An aspartate on one of the target's strands, with a second acidic side chain two positions along, gave this site its character: a patch of negative charge beside a largely hydrophobic surface. The target was an organic solvent tolerance-like N-terminal domain-containing protein from unclassified Bdellovibrionales, possibly a single domain of it, and the binder was a nanobody. All structures and outcomes here were computed from models of the interface, and none was measured.

Target sequence: MKKLFFIISLLTISTLTLAQTQSVLVDCRPAWGPMGGSIVTLKGDLDLTDLDTGAKQAEGELMVIISDAMDGIILNQTAQFVGQYENIDGKASATVDTTINGVDVVAKINFSDKNLSRLEYKGRSHRMNCAK

Starting nanobody: QVQLVESGGGLVQAGGSLRLSCAASGFTFSDSHFRWYRQAPGKEREWVAAIFPDGGTAYYADSVKGRFTISRDNAKNTVYLQMNSLKPEDTAVYYCNVIVPTDEVVYPTYWGQGTQVTVSA

In silico complex, binder last:
Amino acid sequence: MKKLFFIISLLTISTLTLAQTQSVLVDCRPAWGPMGGSIVTLKGDLDLTDLDTGAKQAEGELMVIISDAMDGIILNQTAQFVGQYENIDGKASATVDTTINGVDVVAKINFSDKNLSRLEYKGRSHRMNCAK
Amino acid sequence: QVQLVESGGGLVQAGGSLRLSCAASGFTFSDSHFRWYRQAPGKEREWVAAIFPDGGTAYYADSVKGRFTISRDNAKNTVYLQMNSLKPEDTAVYYCNVIVPTDEVVYPTYWGQGTQVTVSA
Repeated sequence: MKKLFFIISLLTISTLTLAQTQSVLVDCRPAWGPMGGSIVTLKGDLDLTDLDTGAKQAEGELMVIISDAMDGIILNQTAQFVGQYENIDGKASATVDTTINGVDVVAKINFSDKNLSRLEYKGRSHRMNCAK
Repeated sequence: QVQLVESGGGLVQAGGSLRLSCAASGFTFSDSHFRWYRQAPGKEREWVAAIFPDGGTAYYADSVKGRFTISRDNAKNTVYLQMNSLKPEDTAVYYCNVIVPTDEVVYPTYWGQGTQVTVSA
């Protein structure tokens, strides 16, 4: 169970948990400049939690697929990503990461601008479009 | 008012199958994202499966992949979890969860009451 939910578990959890839990959907599609390059799919949801400190944690299970014409499927995993969500002047973004087989996977998600999202894996930055 | 009502739990022998149902009301079903979670005694609640509305893209926890199938029937406002090749470690209360799209950037989520699944050796 997620840490924030655990903190509330000694109370009447159904009401408090529902009132505190919100989510953003992640539906990132391939985004190419020139023809070619990697194909990225990042799908799932991130649960948002207001912490007692005022920070906003983002956490959720995301299906990540990276492929290209040269190597085929490079990564195809579902994993729990954790990080932070922000909304500055109506422009929402999240930076979340996980470790898959000892390798960091970092998702920089911009929900407003189709050109700003990146998936970082094995020292490469893959473009993706996560704009709603 | 959002409501999720799980059903279909019960006692089954290892190797058997069950199909859980989650009947939903109080929101637009066809636009919503559904998840299944489970909680075994003495353990933390864990994610099991999720399904998108976009033609039903589904994804699964590694522990259930190949054995469990999440599906949806928009005509019946119902989400299913078909559980095959059940193991004693699948014993848990299973919870349906929904993320309900709104006109806002961030969406509310809602939980059902849970249904007990018990897998005997």

Residues are numbered sequentially along each chain, without an antibody numbering scheme. That aspartate was the target's Asp45, and in the starting model the binder's Arg35 formed salt bridges with it and with Asp47. The binder's CDR2 lay over the target's Lys43 and Gly44, while CDR3 ran along the strand carrying Ser23 and Leu25 and reached Tyr85 and Ala92. Each mutant was made from the running best and compared with it.

Binding-wise, the D54Y mutant, altered in CDR2, was predicted to be severely impaired. The binder's Asp54 had formed a salt bridge with the target's Lys43, a pairing that neutral tyrosine cannot supply. The mutant could not be placed reliably on the target, so the lost charge pair was a plausible cause, though there were no new contacts to inspect.

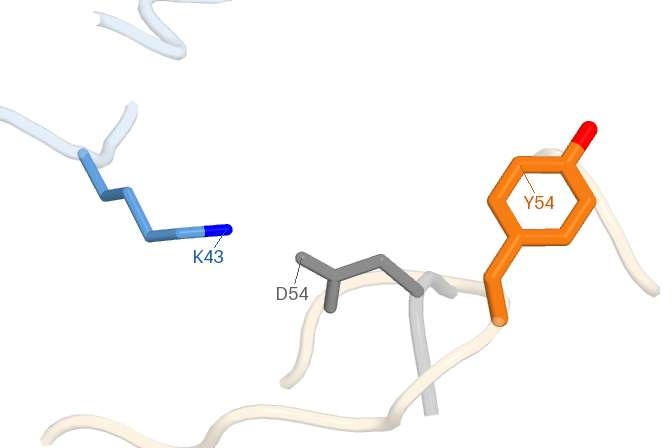
D54Y is laid onto the earlier design's pose near Lys43, with the old side chain in gray, the new one in orange and target residues in blue. Only one of the repeated predictions is pictured each time, with dashes for its possible hydrogen bonds; the text counts only contacts that most of the models share.

The modelled effect of V105I, in CDR3, was to improve target engagement. Valine had rested against the target's Ala92, whereas isoleucine, one carbon larger, also reached Phe111 and Lys132. The extra carbon probably filled spare room on this mostly nonpolar surface. This mutant became the running best.

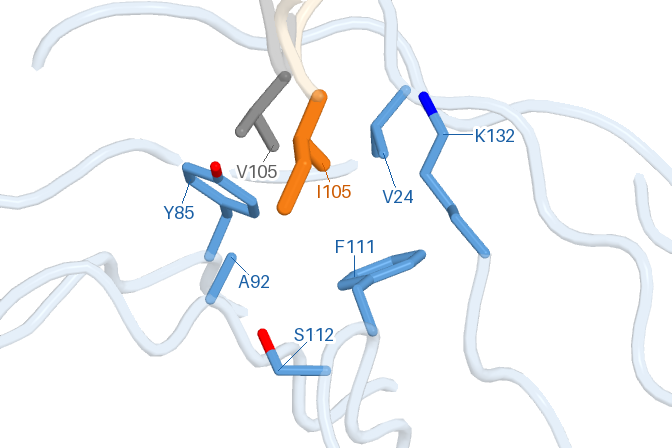
V105I is shown with the target's Val24, Tyr85, Ala92, Phe111 and Lys132.

Binding was evaluated for T109Q, farther along CDR3, which was predicted to hurt it. Threonine had hydrogen-bonded to the backbone of the target's Thr21 and lain against Thr21, Gln22 and Ser23. Glutamine kept the main-chain pairing with Thr21, but its longer side chain bonded to Ser23 and Asp47 instead. The binder's Arg35 also lost its hold on Asp45, so the new bonds may have come at the expense of better ones.

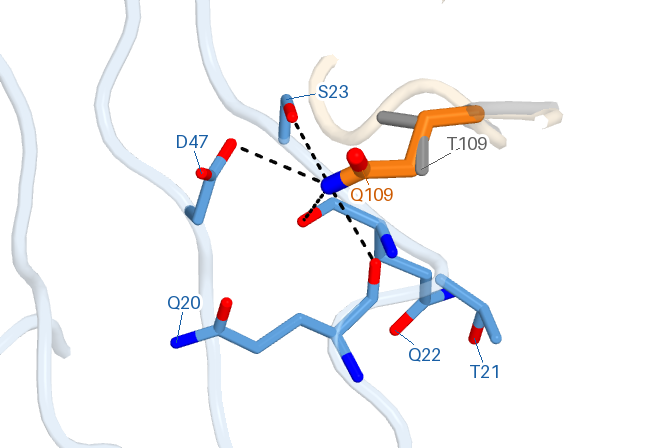
T109Q is shown with the target's Thr21, Gln22, Ser23 and Asp47.

The CDR3 mutant Y107F was impaired in its predicted binding. Phenylalanine preserved the main-chain hydrogen bond to the target's Ser23 and the contact with Leu25, but lacked the hydroxyl that had bonded to Lys132. The binder's Ile105 lost touch with Lys132 as well. A ring at this position may have been worth its bulk only with a polar tip to anchor it.

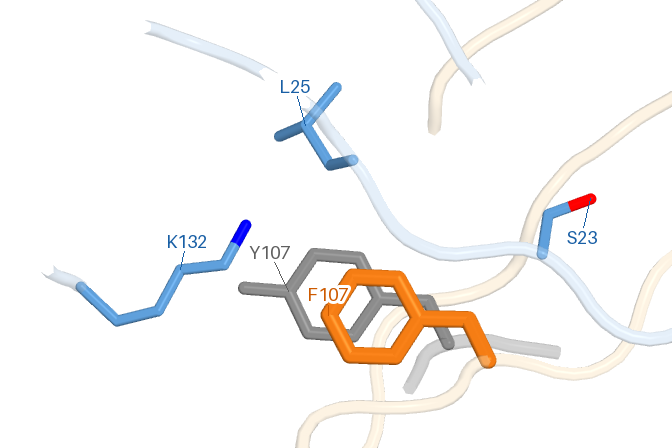
Y107F is shown with the target's Ser23, Leu25 and Lys132.

Computed target engagement for Y107N with Y110H, both in CDR3, was improved relative to the running best. Asn107 retained the main-chain bond to the target's Ser23 while giving up both Leu25 and Lys132, so neither contact was indispensable. Position 110 had no consistent partner before or after, and the binder's His33 gained contact with Asp45. These changes did not clearly explain the gain, and neither substitution could be credited alone. Both were carried forward with Ile105.

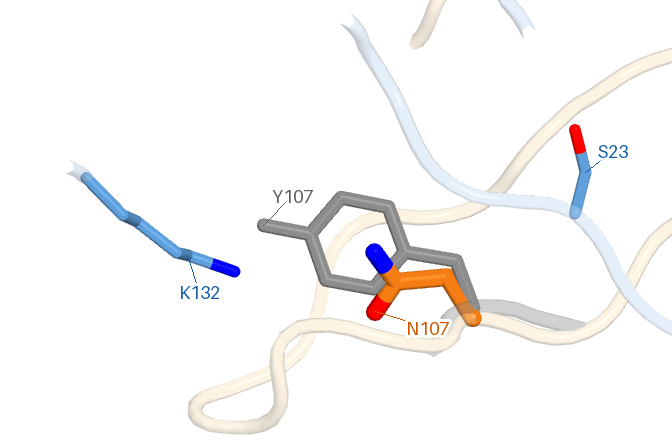
Y107N is shown with the target's Ser23 and Lys132, the old binder laid onto the new pose.

Binding was next modelled for F52I in CDR2 with I105A in CDR3, which hurt it badly. The Phe52 ring had covered the target's Asp27, Lys43 and Gly44, but isoleucine only grazed Lys43. Ala105 made just fleeting contacts where isoleucine had sat against Ala92, Phe111 and Lys132. The binder's Asn107 picked up Leu25, while its Tyr59 lost Gly44. Packing had thinned in two places, and either could have driven the decline.

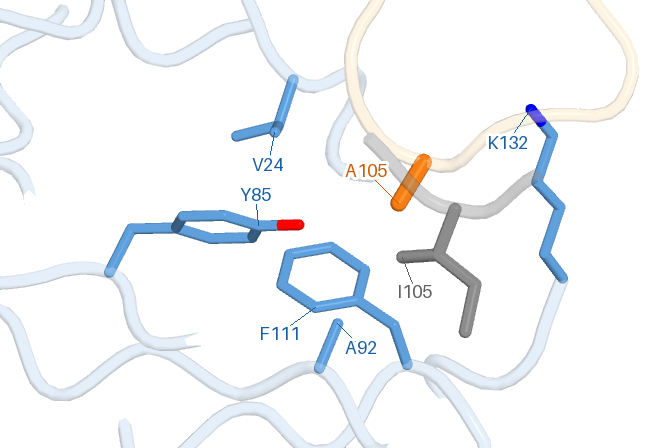
I105A is shown with the target's Val24, Tyr85, Ala92, Phe111 and Lys132.

In predicted binding, the CDR1 mutant R35K was essentially unchanged. Lysine reproduced arginine's salt bridges to the target's Asp45 and Asp47, and the binder's His33 gained a hydrogen bond to Asp45. The acidic pair seemed to accept either long, positive side chain. With nothing clearly gained, Arg35 stayed.

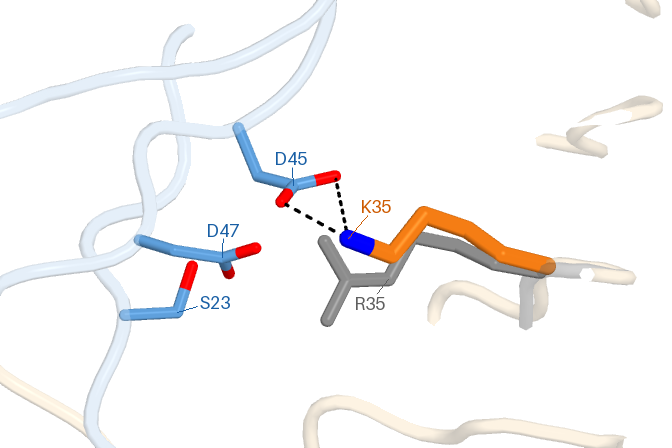
R35K is shown with the target's Ser23, Asp45 and Asp47.

The expected effect of D54S in CDR2 with I105Y in CDR3 was a large reduction in target engagement. Ser54 found no lasting partner in place of the salt bridge to the target's Lys43. Tyr105 still touched Ala92, Phe111 and Lys132, as isoleucine had. The missing charge was the likelier cause, given the D54Y result, but a poor fit of the bulky ring could not be excluded.

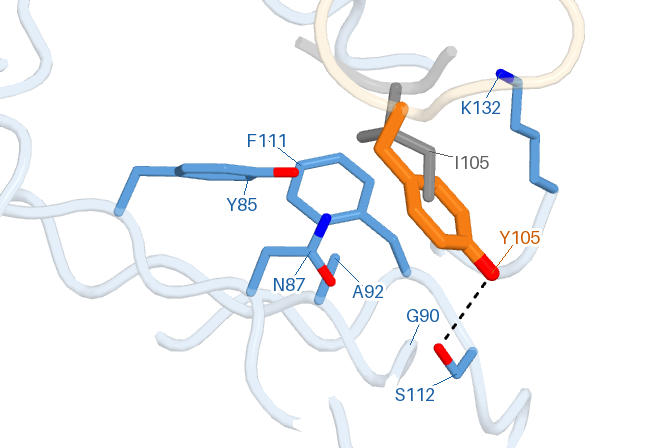
I105Y is shown with the target's Tyr85, Ala92, Phe111 and Lys132.

Binding was computed for H33Y, in CDR1, which weakened it. Histidine had lain against the target's Leu25, Gly44 and Asp45, whereas tyrosine kept only Leu25. The smaller imidazole ring probably fitted more comfortably beside the aspartate.

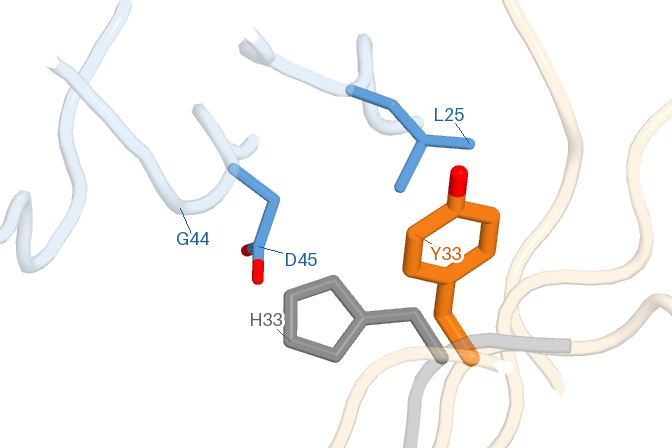
H33Y is shown with the target's Leu25, Gly44 and Asp45.

The mutant combining R35N in CDR1 with N107M in CDR3 was severely impaired in predicted binding. Arg35 had paired with the target's Asp45 and Asp47, and the main chain of Asn107 with Ser23. No trustworthy arrangement of the new complex emerged. Asparagine is short and uncharged, which made the loss of the salt bridges a natural suspect, although methionine might have contributed.

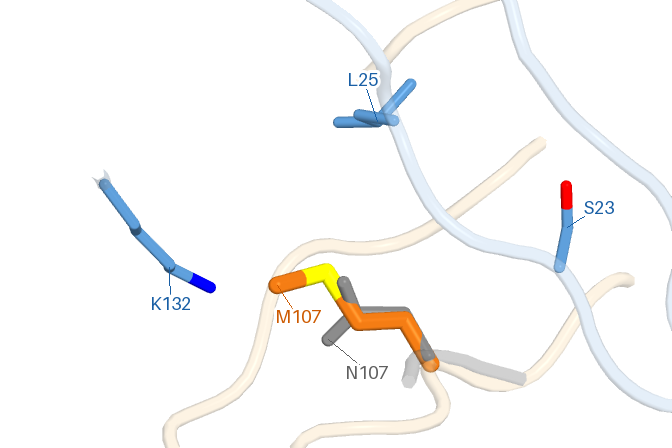
N107M is laid onto the earlier design's pose near the target's Ser23, Leu25 and Lys132.

Modelled target engagement for H33Y together with the CDR3 reversion H110Y was reduced relative to the running best. This time Tyr33 kept the target's Leu25, Gly44 and Asp45 and even hydrogen-bonded to Asp45, while Tyr110 touched Gln20 where histidine had lacked a regular partner. The binder's Phe52, however, lost Asp27. Both mutants with Tyr33 thus fared worse despite different contacts, so lost contact with Asp45 could not be the whole explanation. The larger ring may have disturbed its neighbours.

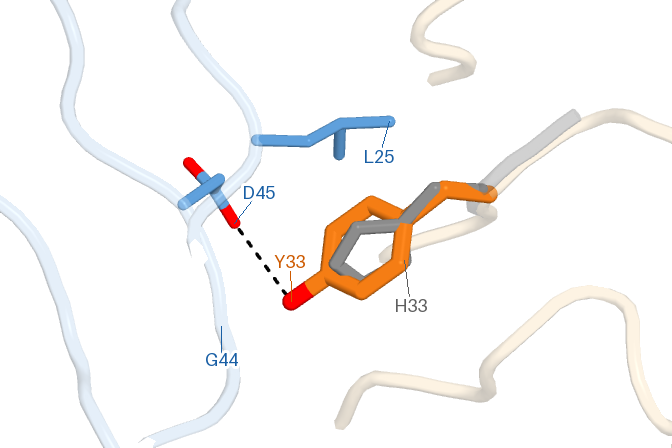
H33Y is shown in this double mutant with the target's Leu25, Gly44 and Asp45.

Binding was evaluated for Y59S, in CDR2, which lowered it in the prediction. Tyrosine had spanned the target's Gly44 and Met63, while serine merely brushed Thr78. The binder's His33 also lost Asp45, and its Phe52 lost Asp27. The large ring apparently both covered the methionine and helped seat this side of the nanobody.

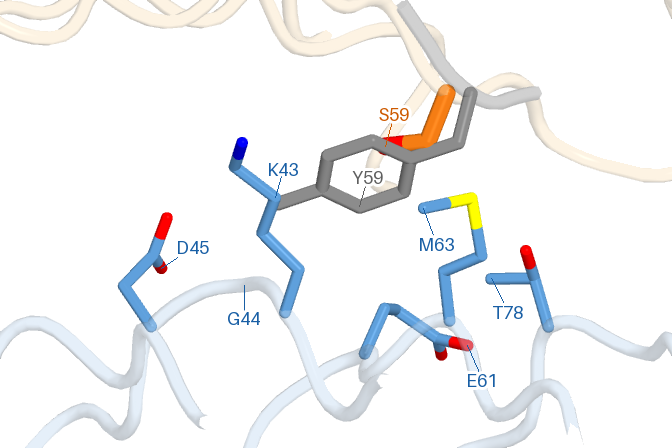
Y59S is shown with the target's Gly44, Asp45, Met63 and Thr78.

Binding-wise, the mutant carrying T57I in CDR2 and E104R in CDR3 was predicted to be impaired. Thr57 had lightly touched the target's Lys43 and Met63, and isoleucine kept only a faint contact with Met63. Glu104 had made a hydrogen bond involving backbone with the target's Lys132, which arginine scarcely reached, perhaps because like charges repel. The binder's Phe52 lost Asp27 and its Tyr59 lost Gly44. The two substitutions' effects could not be separated.

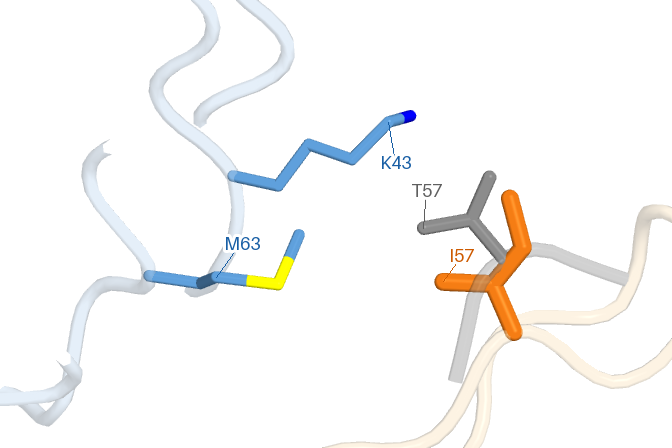
T57I is shown with the target's Lys43 and Met63.

The computed effect of F52H with D54Y, both in CDR2, was sharply reduced target engagement. His52 kept only the target's Gly44, losing Asp27 and Lys43, and Tyr54 made no stable contact in place of the salt bridge. The binder's framework Tyr37 gained a hydrogen bond to Asp47, but its His33 lost Asp45. Since D54Y alone had already been very damaging, this result said little about histidine at position 52.

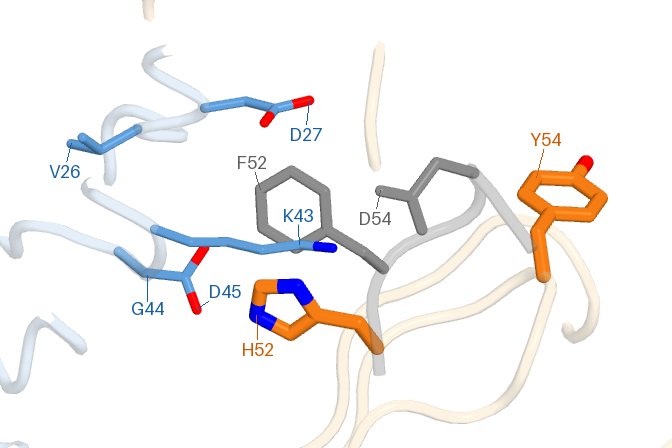
F52H and D54Y are shown with the target's Asp27, Lys43, Gly44 and Asp45.

Binding was modelled for P108S, in CDR3, which hurt it. Proline had only skimmed the target's Thr21, and serine skimmed Thr21 and Gln22, so the contacts offered no explanation. Proline restricts the backbone and may have helped hold the loop in shape between its main-chain bonds to the target.

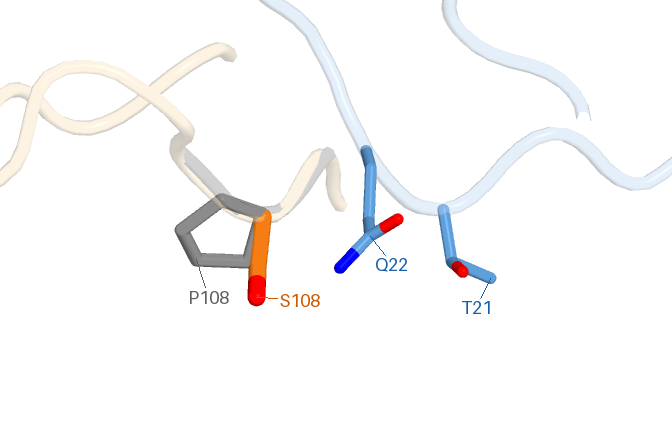
P108S is shown with the target's Thr21 and Gln22.

Predicted binding of the I99H mutant, altered at the base of CDR3, was improved. Isoleucine had lain against the target's Ser23, Leu25 and Asp45 with no way to hydrogen-bond to their side chains. Histidine kept those contacts, added Val24, and bonded to both Ser23 and Asp45. Elsewhere in the binder, His33 gained a hydrogen bond to Asp45, Phe52 reached Leu25 and Pro108 reached Gln20, although Tyr59 lost Gly44. A ring able to both pack and hydrogen-bond probably suited this partly polar spot. The substitution was kept.

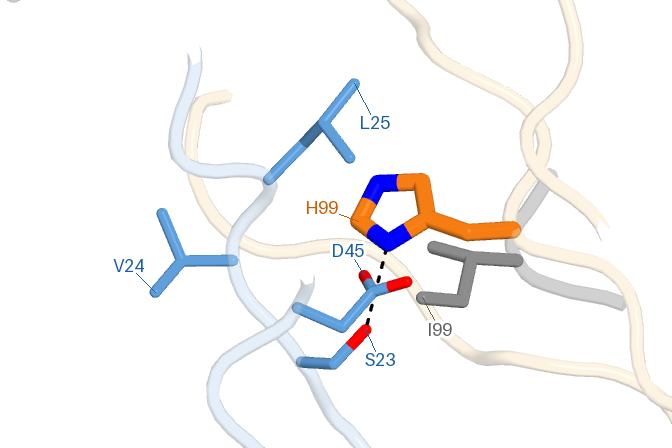
I99H is shown with the target's Ser23, Val24, Leu25 and Asp45.

That mutant was the best design overall, carrying I99H, V105I, Y107N and Y110H. Its interface was modelled with confidence, and it was predicted to bind far better than the starting nanobody.

Final nanobody: QVQLVESGGGLVQAGGSLRLSCAASGFTFSDSHFRWYRQAPGKEREWVAAIFPDGGTAYYADSVKGRFTISRDNAKNTVYLQMNSLKPEDTAVYYCNVHVPTDEIVNPTHWGQGTQVTVSA

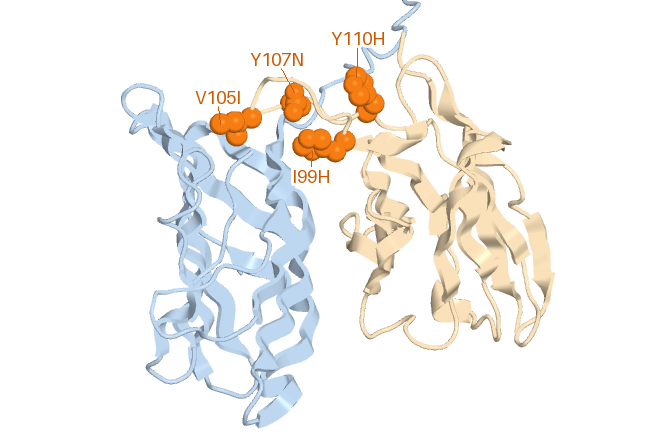
The whole final complex is shown with the target in pale blue, the binder in pale orange and the side chains that differ from the start as orange spheres.

Against this target, the predictions favored matching the charges on its strands: arginine or lysine at binder position 35 for the target's Asp45 and Asp47, and aspartate at 54 for Lys43. Around Asp45 they favored histidines at 33 and 99, compact rings that could pack and hydrogen-bond at once. The best design kept aromatic rings at 52 and 59 over the target's Gly44 and Met63, respectively, and isoleucine at 105 against Ala92 and Phe111. Along the target's Thr21 to Ser23, the models favored main-chain pairing by binder residues 107 and 109, with proline between them and a short threonine at 109. Asn107 and His110 were supported only as a pair.

The predictions argued against removing either charged anchor, shrinking Tyr59, replacing Pro108, or introducing tyrosine at 33, phenylalanine at 107 or glutamine at 109. Replacements for Phe52, and alanine or tyrosine at 105, appeared only in double mutants that fared very poorly, so they remained suspect without being individually ruled out.